User: How does a small helical binder grip a surface where exposed leucines lie among glutamates, lysines and glutamines? The target is a protein-tyrosine-phosphatase.

Target sequence: MTHPTWELPVESGALILTPCPGTKEISLLKSLQQLKAQGATAVVTAINEEEMASKGVEQLGELVQELGMKWFHIVIEDDEAPDATFMAKWEASQSELHEAIANGDKVVMHCMGGSGRTGLLAAHLLLERGWELEDIIRDVQALRPGAFTKQPQIDYIHAFVSK

Starting binder: MTEKERLEAEYALLARLYRRFLRYYEKFGGLLRAGSTDPADRARVRVARVNMPDILEQMAQVRAGLARQ

Co-folded model of the target and the binder:
């Protein structure tokens, strides 16, 4: 049994899109050990503290760090567009995320189900790396069909690219 | 770093993680026994109960490896 993951190559590195560790068939610790073994050096968590508590996984960030990865808690509320708090957290984190990709490392991005909010995280990073939105949507949806299917999130990402 | 040193570091990490889950289990298990109806407390206890045996198994594997050093 393994924790389900979908990798999107990005230059020399990759994004690992995935549902919340500890909520699937294998334990929280084994899920994180698997992600590290797959080459992850950073984990970005989009679920809020209440969601994490409801699944018993609020220790996720500490475990990520104990395993030697960097943890970034950058919340997007379920079925909503990112807000100003998201942008502040993203701006504080973005250089380290881009550095990981440039070094050939993998960046884990997850929400609860690993598609909607996870797709928005991926889009933010990929737009900043020069990808066209059409290619982002195509490639992310090929891995996670639920990405970019909620209207507020669709509207957000199109407005973000100013096209 | 020698293989023995690597295995000793791995064992120490696993022991810390086990104690972390044990503290978590005792704290929230205590709240459930005291009457907590918060569904999050049940989830917290379940997560600890699932992780602790996995850690013990990994520790046993590392101990066997140390015995061969």
């Amino acid at each position: 049994m393994t924790h389900p993951t979908w990798e999107l190559p990005v230059e020399s590195g990759a994004l690992i899109l995935t549902p919340c560790p500890g909520t699937k068939e294998i334990s929280l610790l084994k899920s994180l050990q698997q992600l590290k073994a797959q080459g992850a050096t950073a984990v970005v968590t989009a679920i809020n503290e209440e969601e994490m508590a409801s699944k018993g996984v609020e220790q996720l960030g500490e475990l990520v760090q104990e395993l030697g990865m960097k943890w970034f808690h950058i919340v997007i509320e379920d079925d909503e567009a990112p807000d100003a708090t998201f942008m502040a957290k993203w701006e504080a984190s973005q250089s380290e995320l881009h550095e990981a990709i440039a070094n050939g490392d993998k960046v884990v991005m997850h929400c609860m189900g690993g598609s909607g909010r996870t797709g928005l995280l991926a889009a933010h990073l990929l737009l900043e790396r020069g990808w066209e939105l059409e290619d982002i949507i195509r490639d992310v949806q090929a891995l996670r069909p639920g990405a970019f299917t909620k209207q507020p999130q669709i509207d957000y990402i199109h407005a973000f690219v100013s096209k | 770093m020698t293989e023995k040193e690597r295995l000793e570091a791995e064992y120490a990490l696993l022991a810390r993680l086990y104690r972390r889950f044990l503290r978590y289990y005792e704290k929230f298990g205590g709240l459930l026994r005291a009457g907590s109806t918060d569904p999050a407390d049940r989830a917290r206890v379940r997560v600890a109960r699932v992780n602790m045996p996995d850690i013990l198994e990994q520790m046993a594997q590392v101990r066997a490896g140390l015995a061969r050093q």

Reply: It has to cover the greasy patches while giving nearby polar groups partners to replace the water they lose. Here the binder's first helix runs along target L29, L63, Q59 and the acidic E58, E62 and E66. Its second reaches from target A53–E58 to S27–Q33. All structures and binding effects here are computed estimates that still await experimental testing.

User: Binder Y24 hydrogen-bonds to target E58 and the G56 backbone, and rests against Q59. What does Y24R do?

Reply: The predicted effect is about neutral, so the starting design remains the running best. Arginine keeps the Q59 contact and forms a salt bridge with E58, but loses the G56 bond. The gain and loss may roughly cancel.

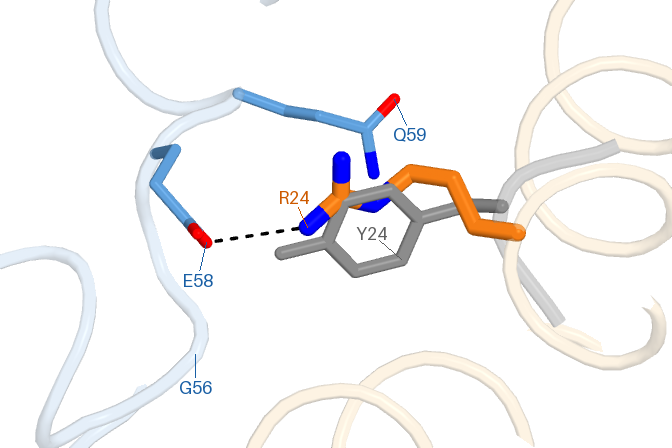
Y24R beside target G56, E58 and Q59, with the old side chain gray, the new one orange and target residues blue. Here and below, any dashes link polar atoms that lie close in one sampled model; the discussion ignores those that don't recur across predictions.

User: What about R16M/A43L? Binder R16 forms a salt bridge with target E66, and A43 touches target K55.

Reply: The calculation strongly disfavors the pair. M16 still touches E66 but cannot pair with its charge. L43 reaches K55 and G56, while binder A40 loses target A53. Either the missing charge or the added bulk could be responsible.

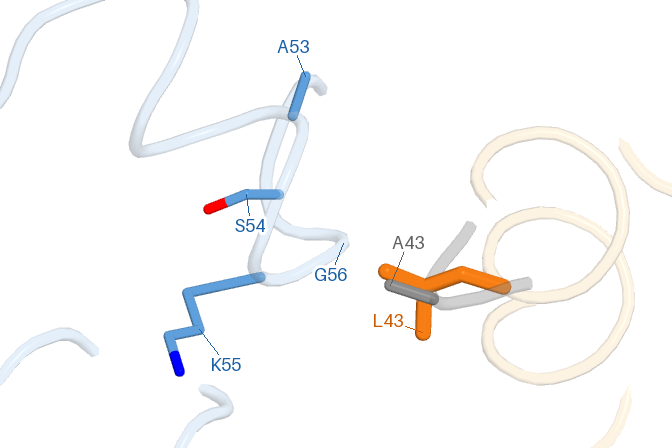
A43L with target A53, S54, K55 and G56.

User: Y24W/G65A changes that tyrosine beside target G56, E58 and Q59, plus a binder glycine with no steady target contact. How does it fare?

Reply: The predicted effect is strongly positive, and this becomes the running best. W24 lies against all three residues without tyrosine's hydrogen bonds, and binder R20 gains a hydrogen bond to Q59. The broad indole may cover this patch better, while A65, still away from the target, may stabilize its helix. This variant cannot separate the two.

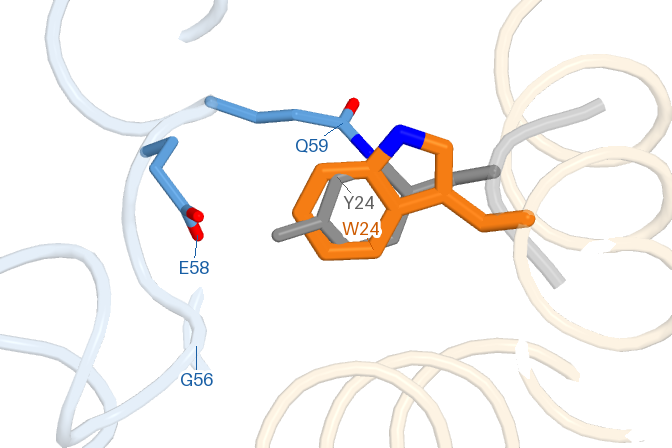
Y24W against target G56, E58 and Q59.

User: Binder R20 now bonds to target Q59 and forms salt bridges with E62 and E66, while binder Q58 hydrogen-bonds to target Q33. What happens with R20K/Q58V?

Reply: It is expected to hurt considerably. K20 keeps a bond to Q59 but trades E62 and E66 for E58 and the G56 backbone. V58 touches target L29 instead of Q33, and binder L17 and I55 lose L29. Keeping a positive charge apparently does not preserve the arrangement, though either mutation could be disturbing it.

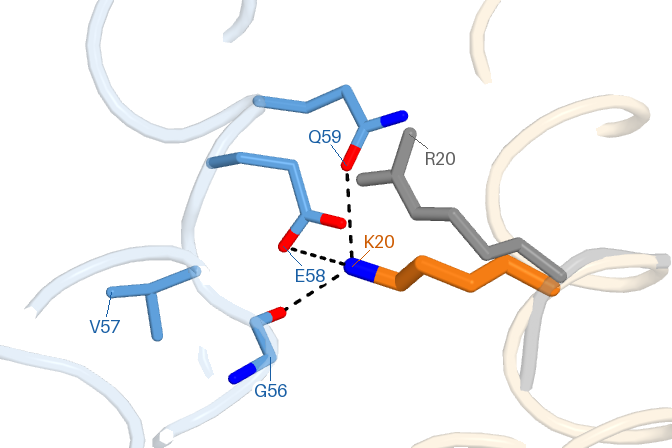
R20K near target G56, V57, E58 and Q59, with the old binder laid onto the new pose.

User: In the second helix, binder A40 touches target A53, and V47 touches target G56. And A40N/V47R?

Reply: The predicted effect is strongly negative, and the variant cannot be placed reliably on the target. Both mutations enlarge side chains facing small target residues, so crowding is plausible, but there are no dependable contacts to confirm it.

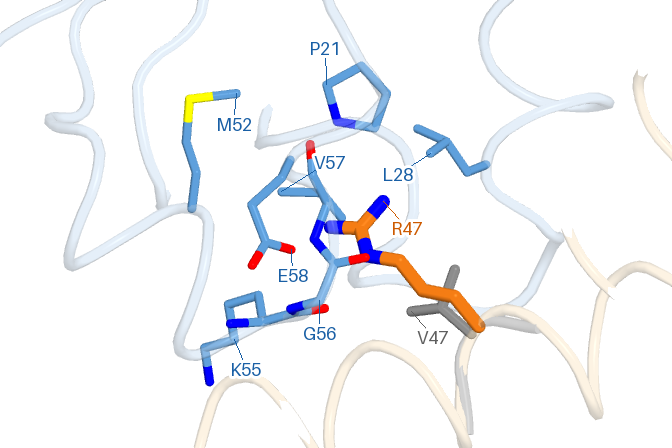
V47R near target P21, L28, M52 and K55–E58, with the variant laid onto the earlier design's pose.

User: R20V/R44N replaces two binder arginines, one paired with target E62 and E66, the other with E58. What is the result?

Reply: The calculation disfavors it by a wide margin. V20 touches E62, L63 and E66, and N44 touches G56 and E58, but neither can form a salt bridge. Binder R23 picks up E62, which seems insufficient compensation along this acidic stretch.

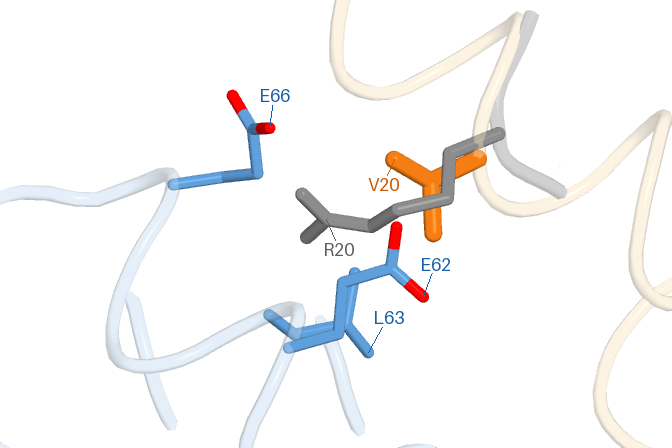
R20V beside target E62, L63 and E66, with the old binder laid onto the new pose.

User: Binder L13 only grazes target E66 and L67. Does L13M matter?

Reply: It is expected to hurt a great deal. Methionine brushes the same residues just as lightly, and binder R20 loses some packing against Q59. These contacts do not explain so large an effect.

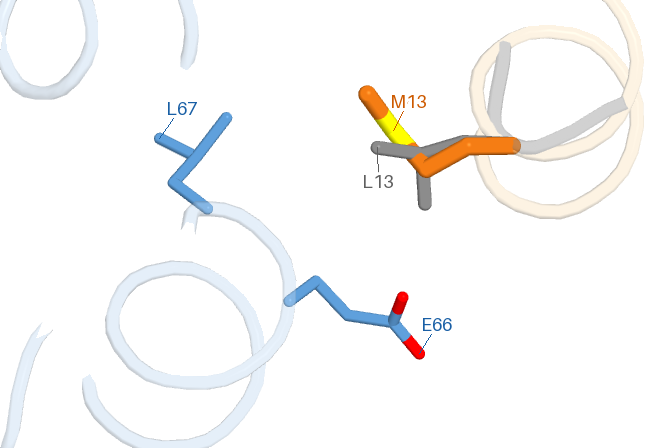
L13M near target E66 and L67.

User: What of L14I/L17W? Binder L14 lightly brushes target L29, while L17 sits against L29 and L63.

Reply: This variant is heavily disfavored by the calculation. I14 remains marginal. W17 leaves L29, spreads over Q59, E62, L63 and E66, and hydrogen-bonds to E66, while binder R20 loses packing against Q59 and E62. The large ring may intrude on the arginine's space, although the mutation at 14 could also contribute.

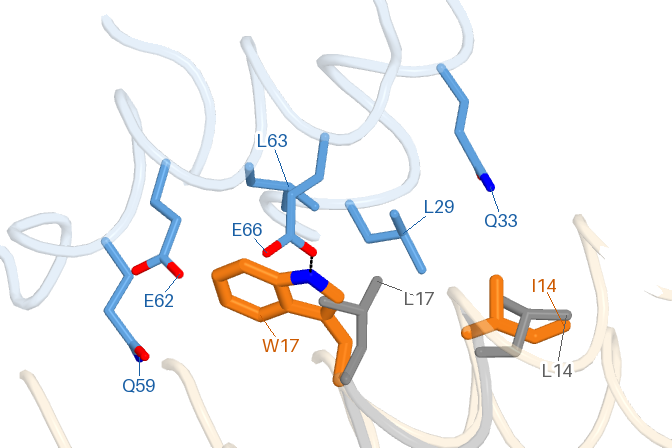
L17W and L14I with target L29, Q33, Q59, E62, L63 and E66.

User: Binder D54 hydrogen-bonds to target S27 and forms a salt bridge with K30. How does D54Q compare?

Reply: Its predicted effect is sharply negative, with no trustworthy bound arrangement. Glutamine is longer and uncharged, so the likely inference is that a short carboxylate suits this serine and lysine, and helps fix the binder in place.

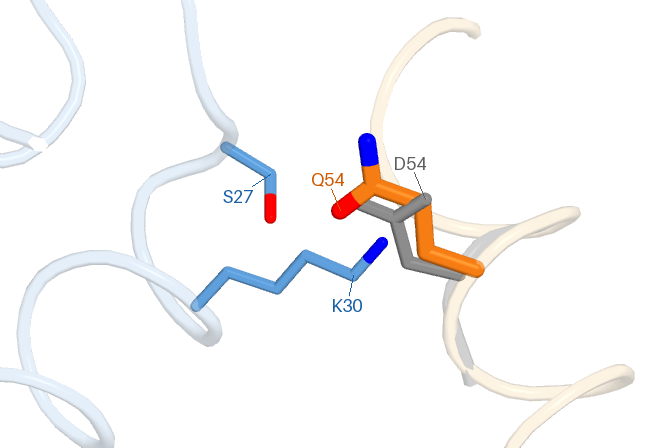
D54Q beside target S27 and K30, with the variant laid onto the earlier design's pose.

User: Binder F21 rests against target Q59. What does adding a hydroxyl with F21Y do?

Reply: The calculation disfavors it strongly. Y21 still touches Q59 but gains no hydrogen bond to the target, and binder R20 loses its hold on Q59. A polar group may be hard to accommodate here without unsettling its neighbors.

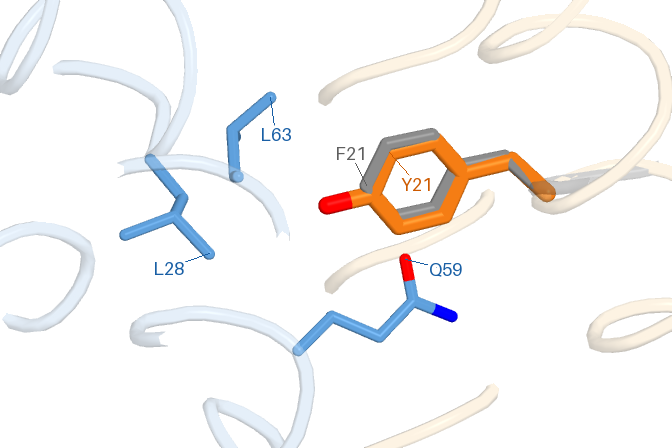
F21Y among target L28, Q59 and L63.

User: Binder W24 covers target G56, E58 and Q59. What about W24R?

Reply: This mutation is expected to hurt substantially. Arginine again pairs with E58 and touches Q59, but leaves G56, and binder F21 loses Q59. Since arginine roughly matched tyrosine earlier, this suggests that tryptophan's broad surface supplied much of the Y24W/G65A gain.

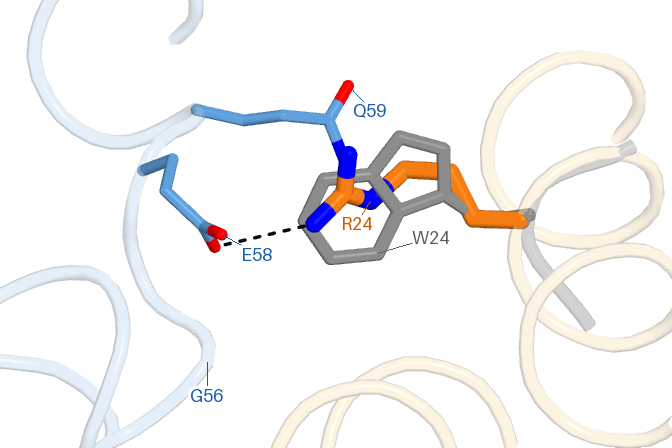
W24R beside target G56, E58 and Q59.

User: R20N/Q58M alters the binder arginine that holds target Q59, E62 and E66, and the glutamine bonded to target Q33. What follows?

Reply: A large negative effect is predicted, and the binder's placement becomes uncertain. Asparagine lacks arginine's reach and charge, and methionine lacks glutamine's amide. Polar anchors on both helices are probably lost, and their separate costs are unknown.

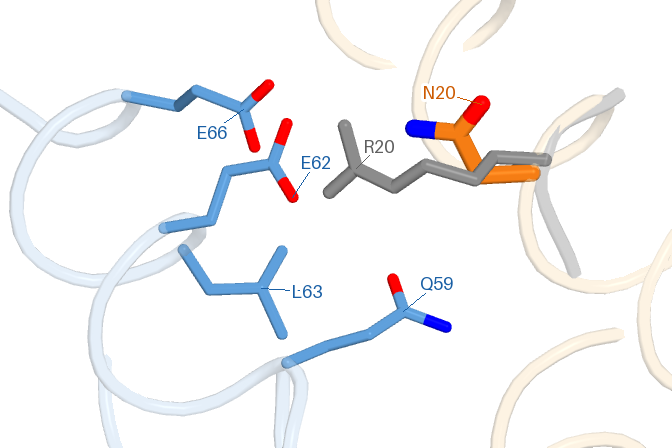
R20N near target Q59, E62, L63 and E66, with the variant laid onto the earlier design's pose.

User: And L17F/W24H? Binder L17 meets target L29 and L63, and W24 meets G56, E58 and Q59.

Reply: Together they are expected to hurt badly. F17 keeps both leucines and extends to E66 and L67, but H24 retains only Q59, which binder R20 and F21 both lose. The smaller ring at 24 may be the cause, or the bulkier one at 17, or both.

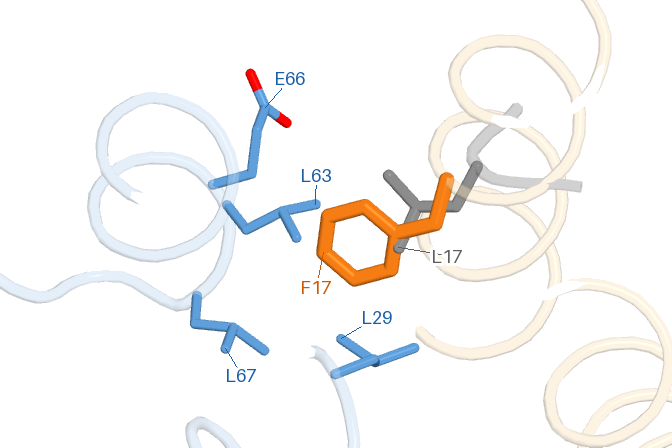
L17F with target L29, L63, E66 and L67.

User: L17I changes that same binder leucine against target L29 and L63. How does it do?

Reply: The calculation favors it, and it joins Y24W/G65A in the running best. I17 keeps both target leucines, while binder F21 gains contact with L63 and L13 with E66. Isoleucine has the same volume but branches nearer the backbone, which may let its neighbors settle more closely.

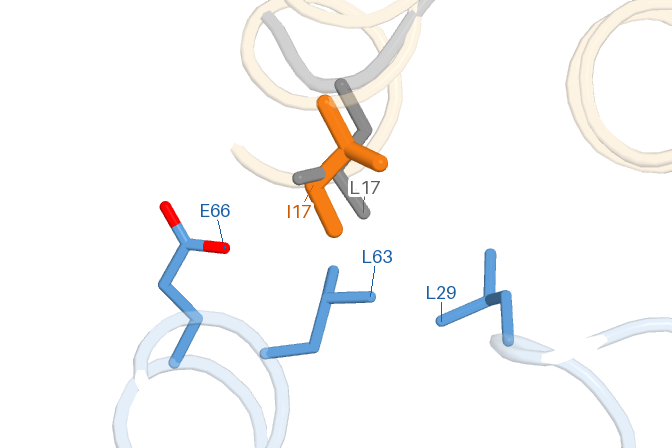
L17I with target L29, L63 and E66.

User: Binder F21 now touches both target Q59 and L63. What is the effect of F21E?

Reply: The predicted effect is markedly negative. E21 hydrogen-bonds to Q59 but gives up L63. Binder W24 also loses G56, and N51 and I55 lose L29. As with tyrosine, polarity seems unwelcome here, and an acid may additionally be repelled by the target's glutamates.

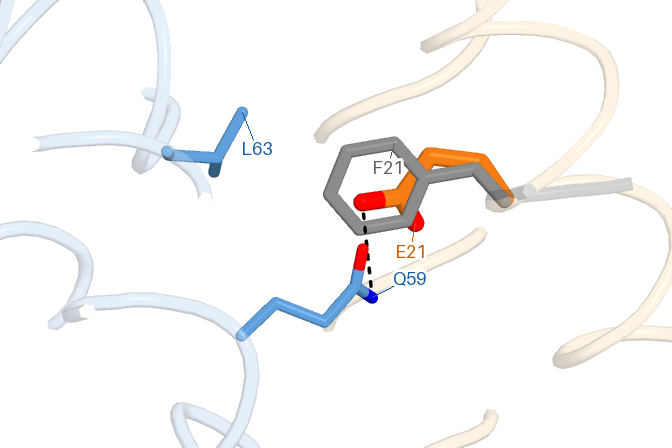
F21E beside target Q59 and L63.

User: Binder N51 hydrogen-bonds to the backbone of target L29, and D54 engages S27 and K30. What does N51L/D54W do?

Reply: It is strongly disfavored by the calculation, which finds no convincing way to seat the binder. Leucine cannot make asparagine's side-chain hydrogen bond, and tryptophan is bulky and uncharged. The outcome fits the D54Q result, so it says little about N51 alone.

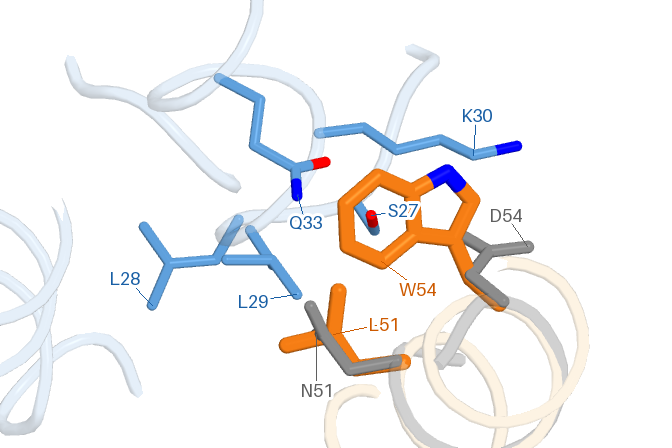
D54W and N51L near target S27, L28, L29, K30 and Q33, with the variant laid onto the earlier design's pose.

User: Which design comes out best overall?

Reply: The one carrying L17I/Y24W/G65A, which has a confidently modelled interface and is predicted to bind far better than the start.

Final binder: MTEKERLEAEYALLARIYRRFLRWYEKFGGLLRAGSTDPADRARVRVARVNMPDILEQMAQVRAALARQ

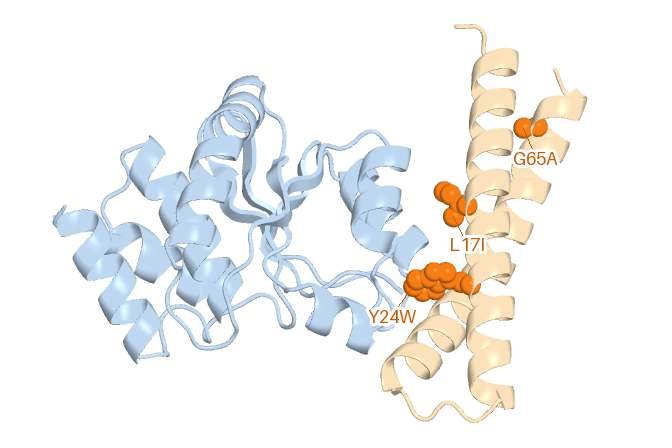
The final complex, with the target pale blue, the binder pale orange and side chains that differ from the start as orange spheres.

User: So what does this target want from a binder?

Reply: The predictions favor a closely fitted nonpolar center with polar anchors around it. On the binder, that means isoleucine at 17 against target L29 and L63, phenylalanine at 21 against Q59 and L63, and tryptophan at 24 across G56, E58 and Q59. They also favor aspartate at 54 for target S27 and K30, and leucine over methionine at 13, for unclear reasons.

Other preferences rest on paired mutations and are less certain. These are binder arginines at 16, 20 and 44 facing the target's glutamates, amides at 51 and 58 for the L29 backbone and Q33, and small side chains at 40, 43 and 47.

The predictions argue against removing those charges, adding polarity at 21, giving up the broad ring at 24, and probably placing large aromatics at 17. A new hydrogen bond or salt bridge is not favored when it comes at the cost of the surrounding fit.